User: I'd like to understand what makes a nanobody better against a putative transcriptional regulator from Pseudomonadota. The sequence may be only one domain of it.
Target: MSTNEQIAALSRSEIDIGFVHPPLGTDERLDVRDYPAEDLIAVLPDDRQTHGVTLADIARHGLIMFPAAQGPALHAHIMDTFTKAGLDVQIVQEATRALTMLSLVSAGLGAALLPRSTQRLMFRGVRYAPITDVSLPAWPLAVITKRRPRPTIVDSVWKLLVQT
Starting nanobody: QVQLQESGGGLEQPGGSLRLSCATSGVDFSLVSIGWYRQAPGKQRELVATFNSGGITYYADFVEGRFTISRDNAKNTVYLQMNGLRPEDTAVYYCHAKIRLRGSTELHNYWGQGTQVTVSS

In silico complex, binder last:
Amino acid sequence: MSTNEQIAALSRSEIDIGFVHPPLGTDERLDVRDYPAEDLIAVLPDDRQTHGVTLADIARHGLIMFPAAQGPALHAHIMDTFTKAGLDVQIVQEATRALTMLSLVSAGLGAALLPRSTQRLMFRGVRYAPITDVSLPAWPLAVITKRRPRPTIVDSVWKLLVQT
Amino acid sequence: QVQLQESGGGLEQPGGSLRLSCATSGVDFSLVSIGWYRQAPGKQRELVATFNSGGITYYADFVEGRFTISRDNAKNTVYLQMNGLRPEDTAVYYCHAKIRLRGSTELHNYWGQGTQVTVSS
Repeated sequence: MSTNEQIAALSRSEIDIGFVHPPLGTDERLDVRDYPAEDLIAVLPDDRQTHGVTLADIARHGLIMFPAAQGPALHAHIMDTFTKAGLDVQIVQEATRALTMLSLVSAGLGAALLPRSTQRLMFRGVRYAPITDVSLPAWPLAVITKRRPRPTIVDSVWKLLVQT
Repeated sequence: QVQLQESGGGLEQPGGSLRLSCATSGVDFSLVSIGWYRQAPGKQRELVATFNSGGITYYADFVEGRFTISRDNAKNTVYLQMNGLRPEDTAVYYCHAKIRLRGSTELHNYWGQGTQVTVSS
């Protein structure tokens, strides 16, 4: 989903929180927090371990991934990183929302790649692990949501995401 | 060796109910996740509901609170209670498990053969 498609989906409440590539136009209906370019971190089902993971470990779980149309450049770069490592990763489930991805990971369906700052959410049933054998693309990111009012859970997640 | 056997499908009227069962059997394993997918003719298989060994669940948006996944550990059986059935729920329903076999570090995916659910229009 492109930046414009995410903004439209937010205004229709089809998604609660969007991750987009700056620069963004001004939109008074949105709260926006710009992030510096930021590494991705792996999110896996919680196995109570604390060590980092390899691309092979992620591929073994299968990948929960956003649809290519949502972010074609980032999608292609992530998939190319696996291909260059000689890995045939399977996308086991598509999801358009970060919270949906976290829910699927916590339910054991696969692993996801999300911005490192996502670990501030401390989502139950997942573990966050740095990727130790390659660097994934570091894309400039912004987090967007509808201005208040919004559901209490969405507002709580937003506040965690925008903390320093 | 690990086997998933679905049952409980059938023909229902709109608004009706069915309970699908998935019996698990085979060599010693630990469950990572287990749940239900469905596939309507000409469509891709899609996730319906799943949960992990700790009881964390996920339901697809189209479920809209109508279906409930549950497990009976004593019988090694997972259920999908389907209420408020609609014609668009017509599909073959497949049980899927992601497991780790005893003595293995690899994760394995197992599928049942499917059970037909048909909701008349």
How does the starting design sit?

Advisor: Number both chains sequentially from their first residue. All three CDRs of the binder contribute. In CDR1, S33 packs against the target's G108. In CDR2, T50 rests on L109, I56 on S106, and Y58 on T100, S103 and L104, while N52 packs on A107 and its side chain hydrogen-bonds to the backbone of S106. In CDR3, the K98 side chain hydrogen-bonds to the backbone of H61 and L109, and L107 packs on H61. Two framework residues help: L47 touches L109, and D61 forms a salt bridge with R97. Nothing here is measured in a lab: the structures are predicted, and each effect is called from how favorable the model finds the interface.

User: Take the double substitution Y58N and K98R. Does it impair predicted binding to the target?

Advisor: Y58 covers T100, S103 and L104, and K98 reaches the backbone of H61 and L109. Yes, predicted binding is impaired, so the parent sequence stays as it is. Neither new side chain gets a reliable placement. Asparagine lacks tyrosine's ring, which may cost packing, but the pair can't be separated.

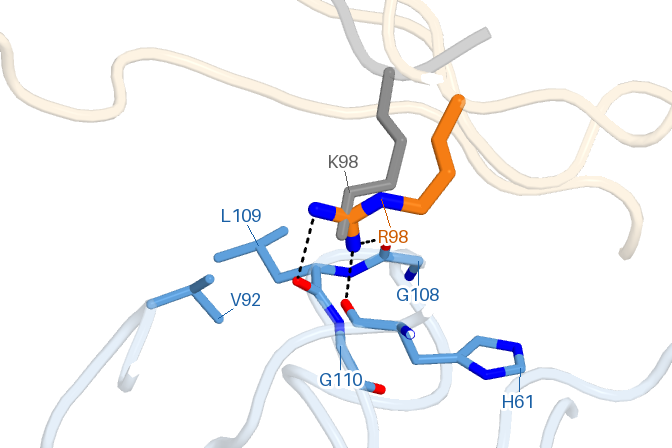
K98R beside target residues H61, G108 and L109, with the old side chain gray, the new one orange and the target blue. Each close-up shows one of several predicted models, with close polar atoms joined by dashes; the discussion ignores those that don't recur across predictions.

User: Now Y58F alone. In what direction, if any, would it move predicted binding?

Advisor: This removes only the hydroxyl from the ring resting on T100, S103 and L104. No clear direction; the prediction stays about where it was, and the parent sequence is kept. F58 packs on the same three residues, so the ring probably matters more here than the hydroxyl.

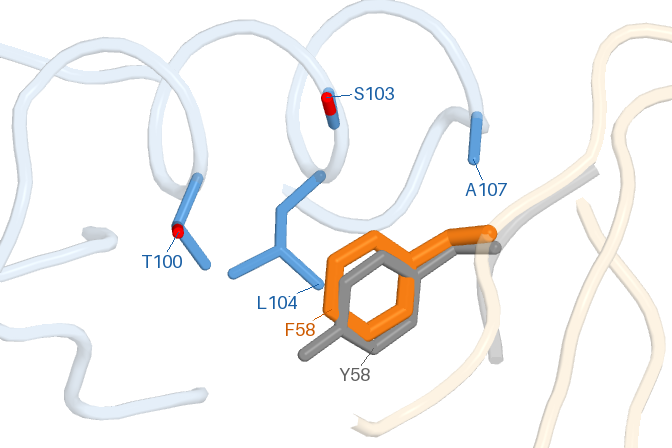
Y58F beside target residues T100, S103 and L104.

User: True or false: the E106F variant would outperform the parent sequence in predicted binding.

Advisor: E106, in CDR3, makes only slight contact with the target's R60. False; it is expected to underperform, and E106 stays. F106 has no dependable position in the model. One plausible reason is charge: glutamate is negative and suits a nearby arginine, while phenylalanine is neutral.

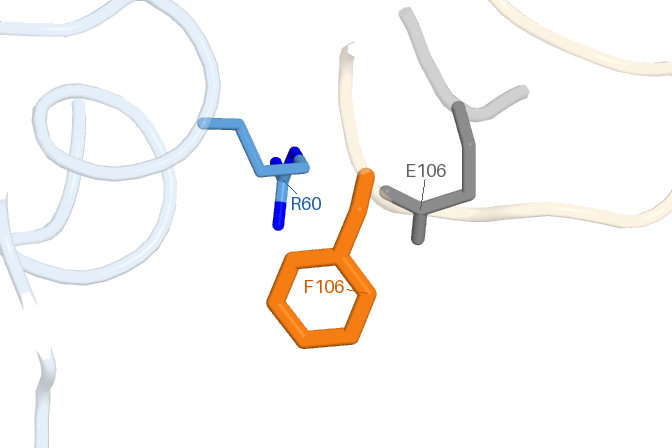
E106F beside target residue R60.

User: Next, V32I with L107F. Does this pair impair predicted binding?

Advisor: V32, in CDR1, grazes A107 and G108, and L107 packs on H61. No, it improves predicted binding, and both substitutions join the parent sequence. I32 grazes the same residues as before. F107 now packs on R60 as well as H61, and the unchanged E106 also packs on R60. The larger aromatic side chain may explain the wider contact, though the pair doesn't show how much each change contributes.

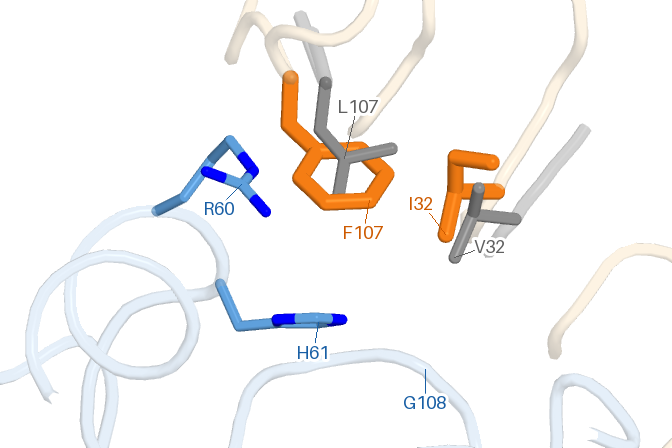
L107F and V32I beside target residues R60, H61 and G108.

User: From that parent, S33G plus E106D. Which way would predicted binding move?

Advisor: S33 packs on G108, and E106 now packs on R60. Downward, by a large margin in the prediction, so neither is kept. The model can't place G33 or D106 with confidence. Aspartate keeps the negative charge but is shorter, and glycine has no side chain to pack; either loss could contribute.

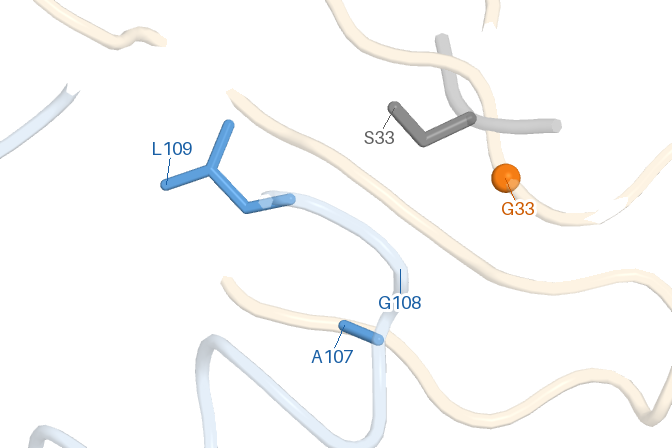
S33G beside target residues A107, G108 and L109.

User: I56F together with Y58W: true or false, this variant would outperform the parent sequence in predicted binding?

Advisor: I56 packs on S106, and Y58 on T100, S103 and L104. False; it is predicted to fall far short, and the parent sequence is unchanged. Neither new residue has a trustworthy pose. Both side chains are bulkier than the ones they replace, so crowding is a reasonable inference, but which one does the damage is unknown.

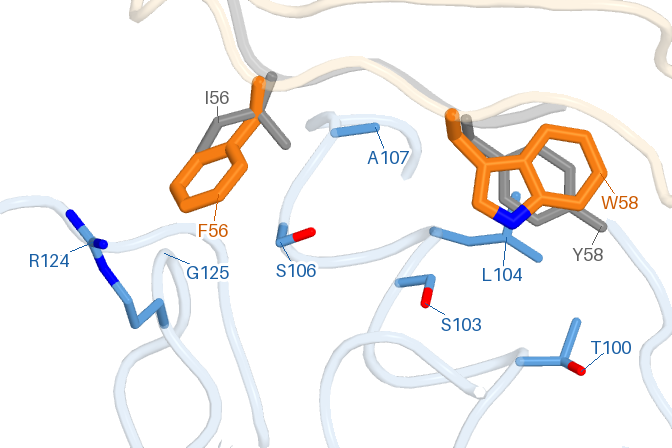
Y58W and I56F beside target residues T100, S103, L104 and S106.

User: What about S33D and F107W? Do they impair predicted binding?

Advisor: S33 sits against G108, while F107 packs on R60 and H61. Yes, predicted binding is severely impaired, and both original residues remain. No reliable new contacts can be read from the model. Aspartate brings a charge to a spot held by a small neutral residue, and tryptophan is larger than phenylalanine; the pair leaves their shares open.

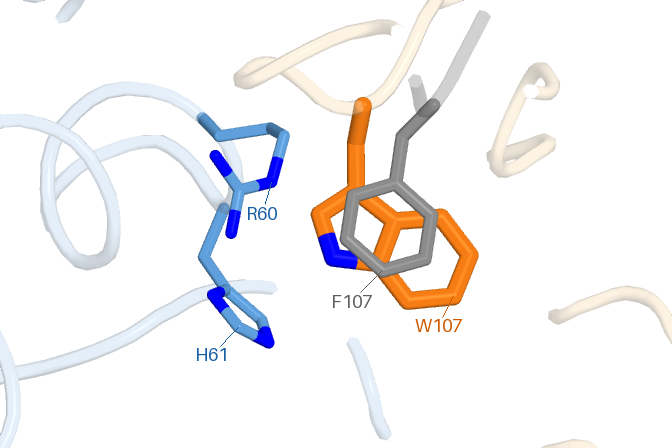
F107W laid onto the earlier design's pose, beside target residues R60 and H61.

User: In what direction would Y58D with K98I move predicted binding?

Advisor: The residues at stake are the ring over T100, S103 and L104, and the lysine bonded to the backbone of H61 and L109. Downward, so the parent sequence keeps both. D58 and I98 are left without a settled placement. Isoleucine's side chain can't hydrogen-bond and aspartate has no ring, so each plausibly gives something up, in unknown proportion.

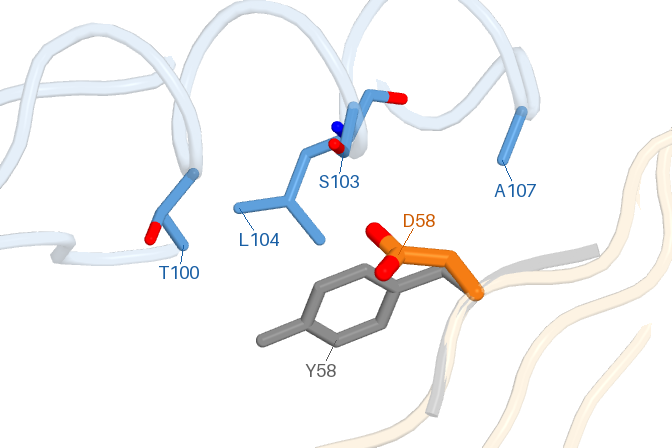
Y58D laid onto the earlier design's pose, beside target residues T100, S103 and L104.

User: Then K98R with R102G. True or false: this design would outperform the parent sequence in predicted binding?

Advisor: K98 hydrogen-bonds to the backbone of H61 and L109; R102, also in CDR3, has no steady contact with the target. False; it is expected to do far worse, and it is dropped. The model gives no firm position for either new residue. Arginine keeps lysine's positive charge, so charge alone may not be enough at 98, but the R102G change could also be responsible.

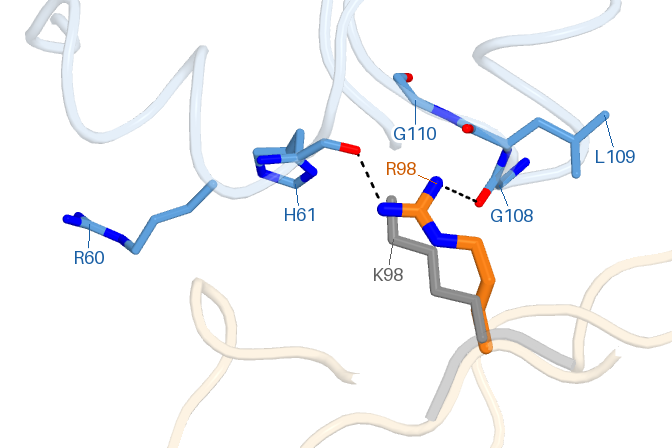
K98R beside target residues H61, G108 and L109.

User: Does combining S33P with F107A impair predicted binding?

Advisor: S33 packs on G108, and F107 covers R60 and H61. Yes, the predicted loss is large, and the parent sequence carries on unchanged. P33 and A107 both lack a confident placement. Alanine is far too small to replace phenylalanine's packing, which probably hurts, though proline may hurt as well.

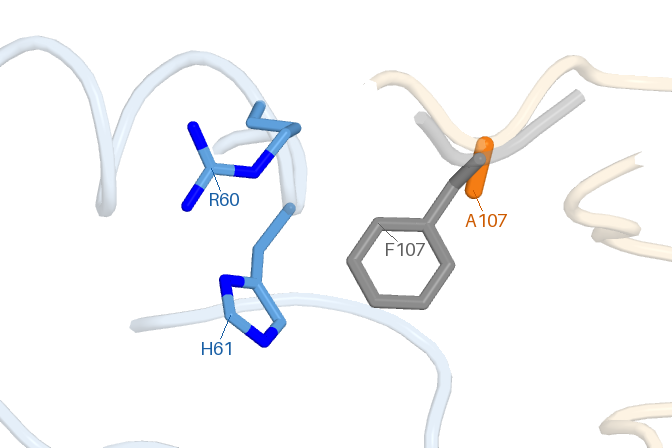
F107A laid onto the earlier design's pose, beside target residues R60 and H61.

User: Moving to CDR2, T50D and F51L. Which way does predicted binding go?

Advisor: T50 packs on L109, while F51 only brushes A107. Sharply downward in the prediction, so neither substitution is carried forward. Neither D50 nor L51 is placed reliably. Aspartate puts a negative charge against a greasy leucine, a likely mismatch, but this design alone can't clear or blame F51L.

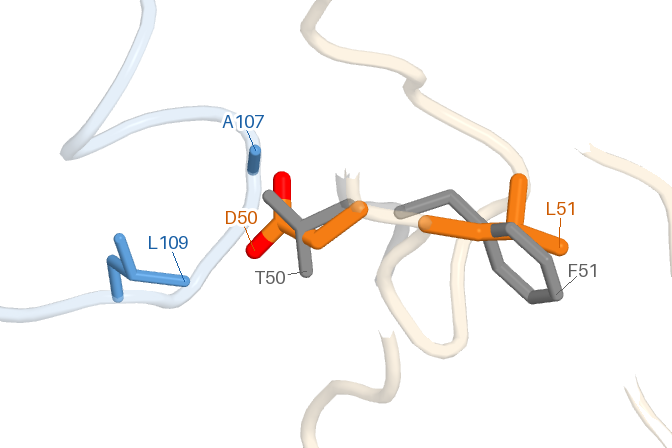
T50D and F51L laid onto the earlier design's pose, beside target residues A107 and L109.

User: True or false: Y58G plus F107H would outperform the parent sequence in predicted binding.

Advisor: Y58 packs on T100, S103 and L104, and F107 on R60 and H61. False; it is predicted to be far weaker, and both aromatics stay. The new residues have no clear pose. Glycine removes the whole side chain at 58, a probable loss of packing, but histidine's share remains unknown.

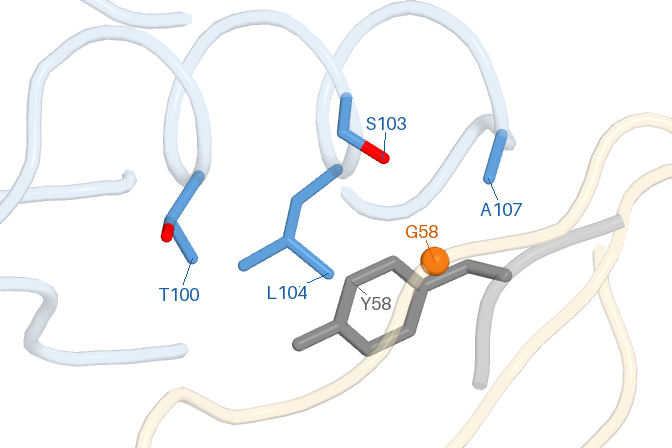
Y58G beside target residues T100, S103 and L104.

User: Now F51L by itself. Does it impair predicted binding?

Advisor: F51 has only a glancing contact with A107. No, it improves predicted binding, and by a wide margin, so L51 enters the parent sequence. L51 brushes A107 just as F51 did, so the contacts don't explain the gain. It does clarify the T50D and F51L pair: on the same parent, F51L alone helps, so adding T50D is what turns that prediction bad.

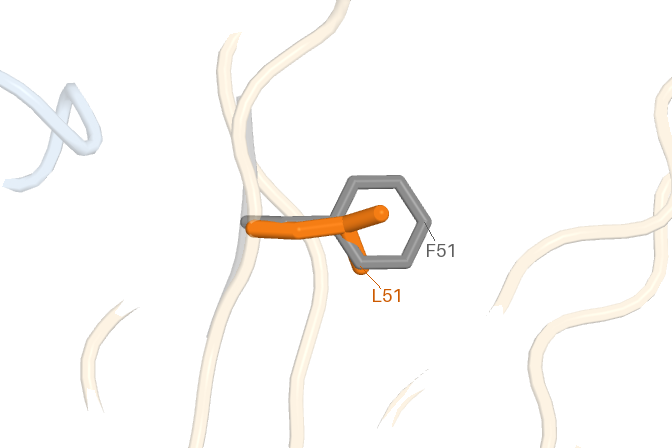
F51L in close-up, with no target residue near enough to be drawn.

User: With L51 in place, try S33E and N52T. In what direction would predicted binding move?

Advisor: S33 packs on G108. N52 packs on A107, and its side chain hydrogen-bonds to the backbone of S106. Downward, and steeply, according to the prediction; S33 and N52 stay. No dependable contacts emerge for E33 or T52. Glutamate is larger than serine and charged, which may not suit the place beside G108, but the N52T change is not isolated.

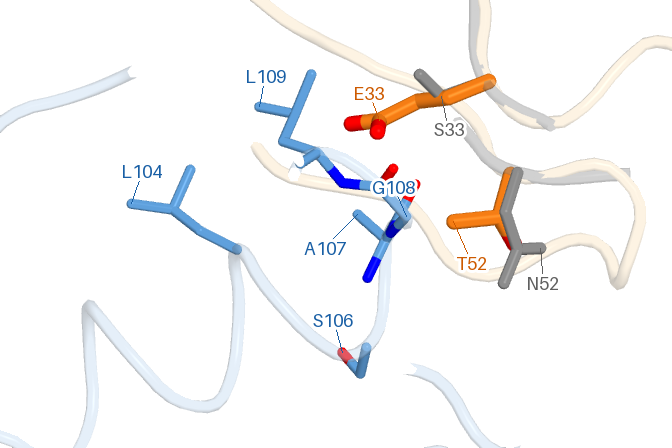
N52T and S33E laid onto the earlier design's pose, beside target residues S106, A107 and G108.

User: S33N alone, then. True or false: it would outperform the parent sequence in predicted binding?

Advisor: Again, S33 is the small residue against G108. False; it is expected to underperform badly, and serine is retained. N33 isn't confidently placed. With no second substitution to share the blame, this one falls on position 33. Asparagine is polar like serine but larger, so size is a likely problem.

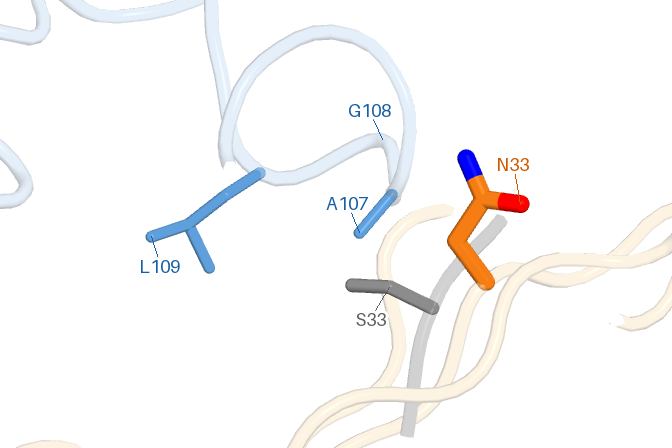
S33N beside target residues A107, G108 and L109.

User: And S33K with F107L? Does that impair predicted binding?

Advisor: S33 touches G108, and F107 packs on R60 and H61. Yes, predicted binding is heavily impaired, so the parent sequence holds. Neither replacement has a settled pose. Lysine is long and charged where serine is small, a likely poor fit. F107L restores the starting residue, so it may be the milder change, but that isn't tested separately.

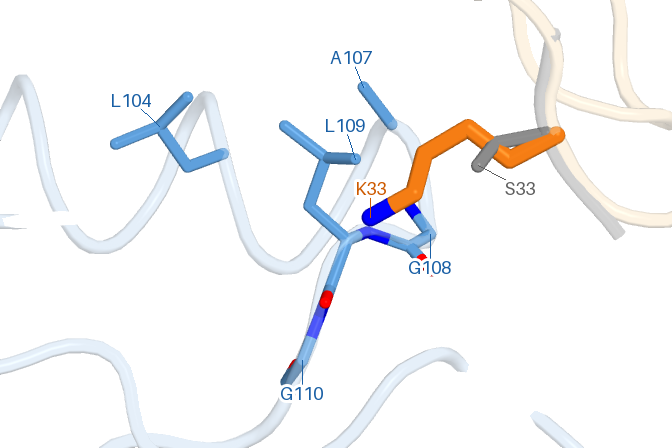
S33K laid onto the earlier design's pose, beside target residues A107, G108 and L109.

User: Which way, if any, would E106Y alone move predicted binding?

Advisor: E106 packs on R60. Far downward in the prediction, and glutamate is kept. Y106 still packs on R60, so contact by itself isn't enough. As with E106F, a negative charge facing arginine is lost, which is the likeliest reason.

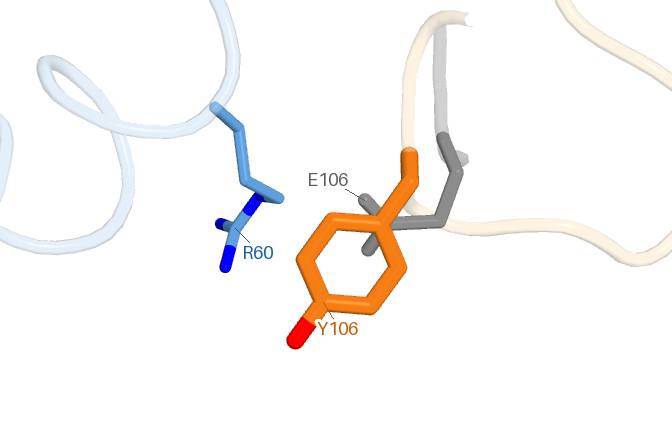
E106Y beside target residue R60.

User: L51M with Y58F: true or false, this design would outperform the parent sequence in predicted binding?

Advisor: L51 grazes A107, and Y58 packs on T100, S103 and L104. True; it is predicted to outperform it, and both substitutions are carried forward. M51 and F58 touch the same residues as their predecessors, so the contacts don't account for the gain. Y58F alone is about neutral in an earlier background, but that doesn't prove M51 deserves the credit here.

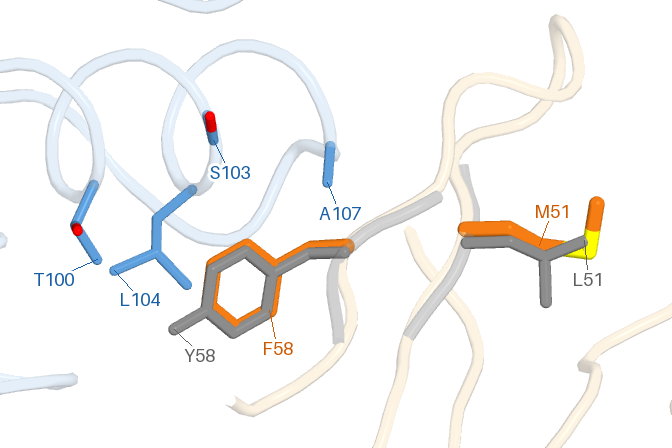
Y58F and L51M beside target residues T100, S103, L104 and A107.

User: Which sequence is the overall best, and how does it differ from the start?

Advisor: It is this last one, with V32I, F51M, Y58F and L107F relative to the start. It is predicted to bind far better than the starting design, with a confident modelled interface. The S33 side chain now also hydrogen-bonds to the backbone of A107, and L47 reaches Q93 as well as L109.
Best design: QVQLQESGGGLEQPGGSLRLSCATSGVDFSLISIGWYRQAPGKQRELVATMNSGGITFYADFVEGRFTISRDNAKNTVYLQMNGLRPEDTAVYYCHAKIRLRGSTEFHNYWGQGTQVTVSS

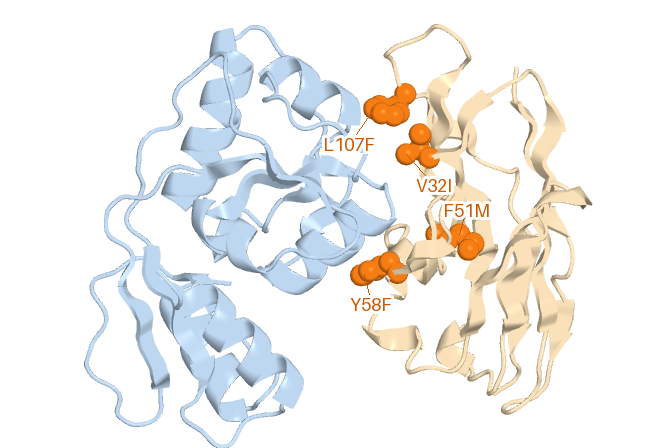
The whole final complex, with the target pale blue, the binder pale orange and the side chains that differ from the start shown as orange spheres.

User: So what does this target want from a binder?

Advisor: The predictions favor a small serine at 33, against G108. Asparagine alone is far worse there, and every other replacement tried also fails, though always with a partner. At 58 they favor a phenylalanine or tyrosine ring over T100, S103 and L104; the tryptophan, glycine, asparagine and aspartate designs all lose, each alongside another change. At 106, keep glutamate near R60: phenylalanine and tyrosine each fail alone, and aspartate fails in a pair.

Phenylalanine at 107 looks good against R60 and H61, but its gain arrives with V32I, and its replacements are never tested alone. Keep threonine at 50, because aspartate there undoes a helpful neighbor. At 51, leucine clearly beats phenylalanine, and methionine is promising but unisolated; the contacts explain neither.

K98 and N52 are best left alone, since both hydrogen-bond to the target's backbone and every design changing them is predicted worse, though never by a single substitution. I56 has the same caveat. L47 and the D61 salt bridge with R97 are never varied, so keeping them is sensible but untested. Above all, avoid bulk or charge at 33, loss of the ring at 58, and loss of the negative charge at 106. These are patterns in predictions; whether any of these designs truly binds remains unknown.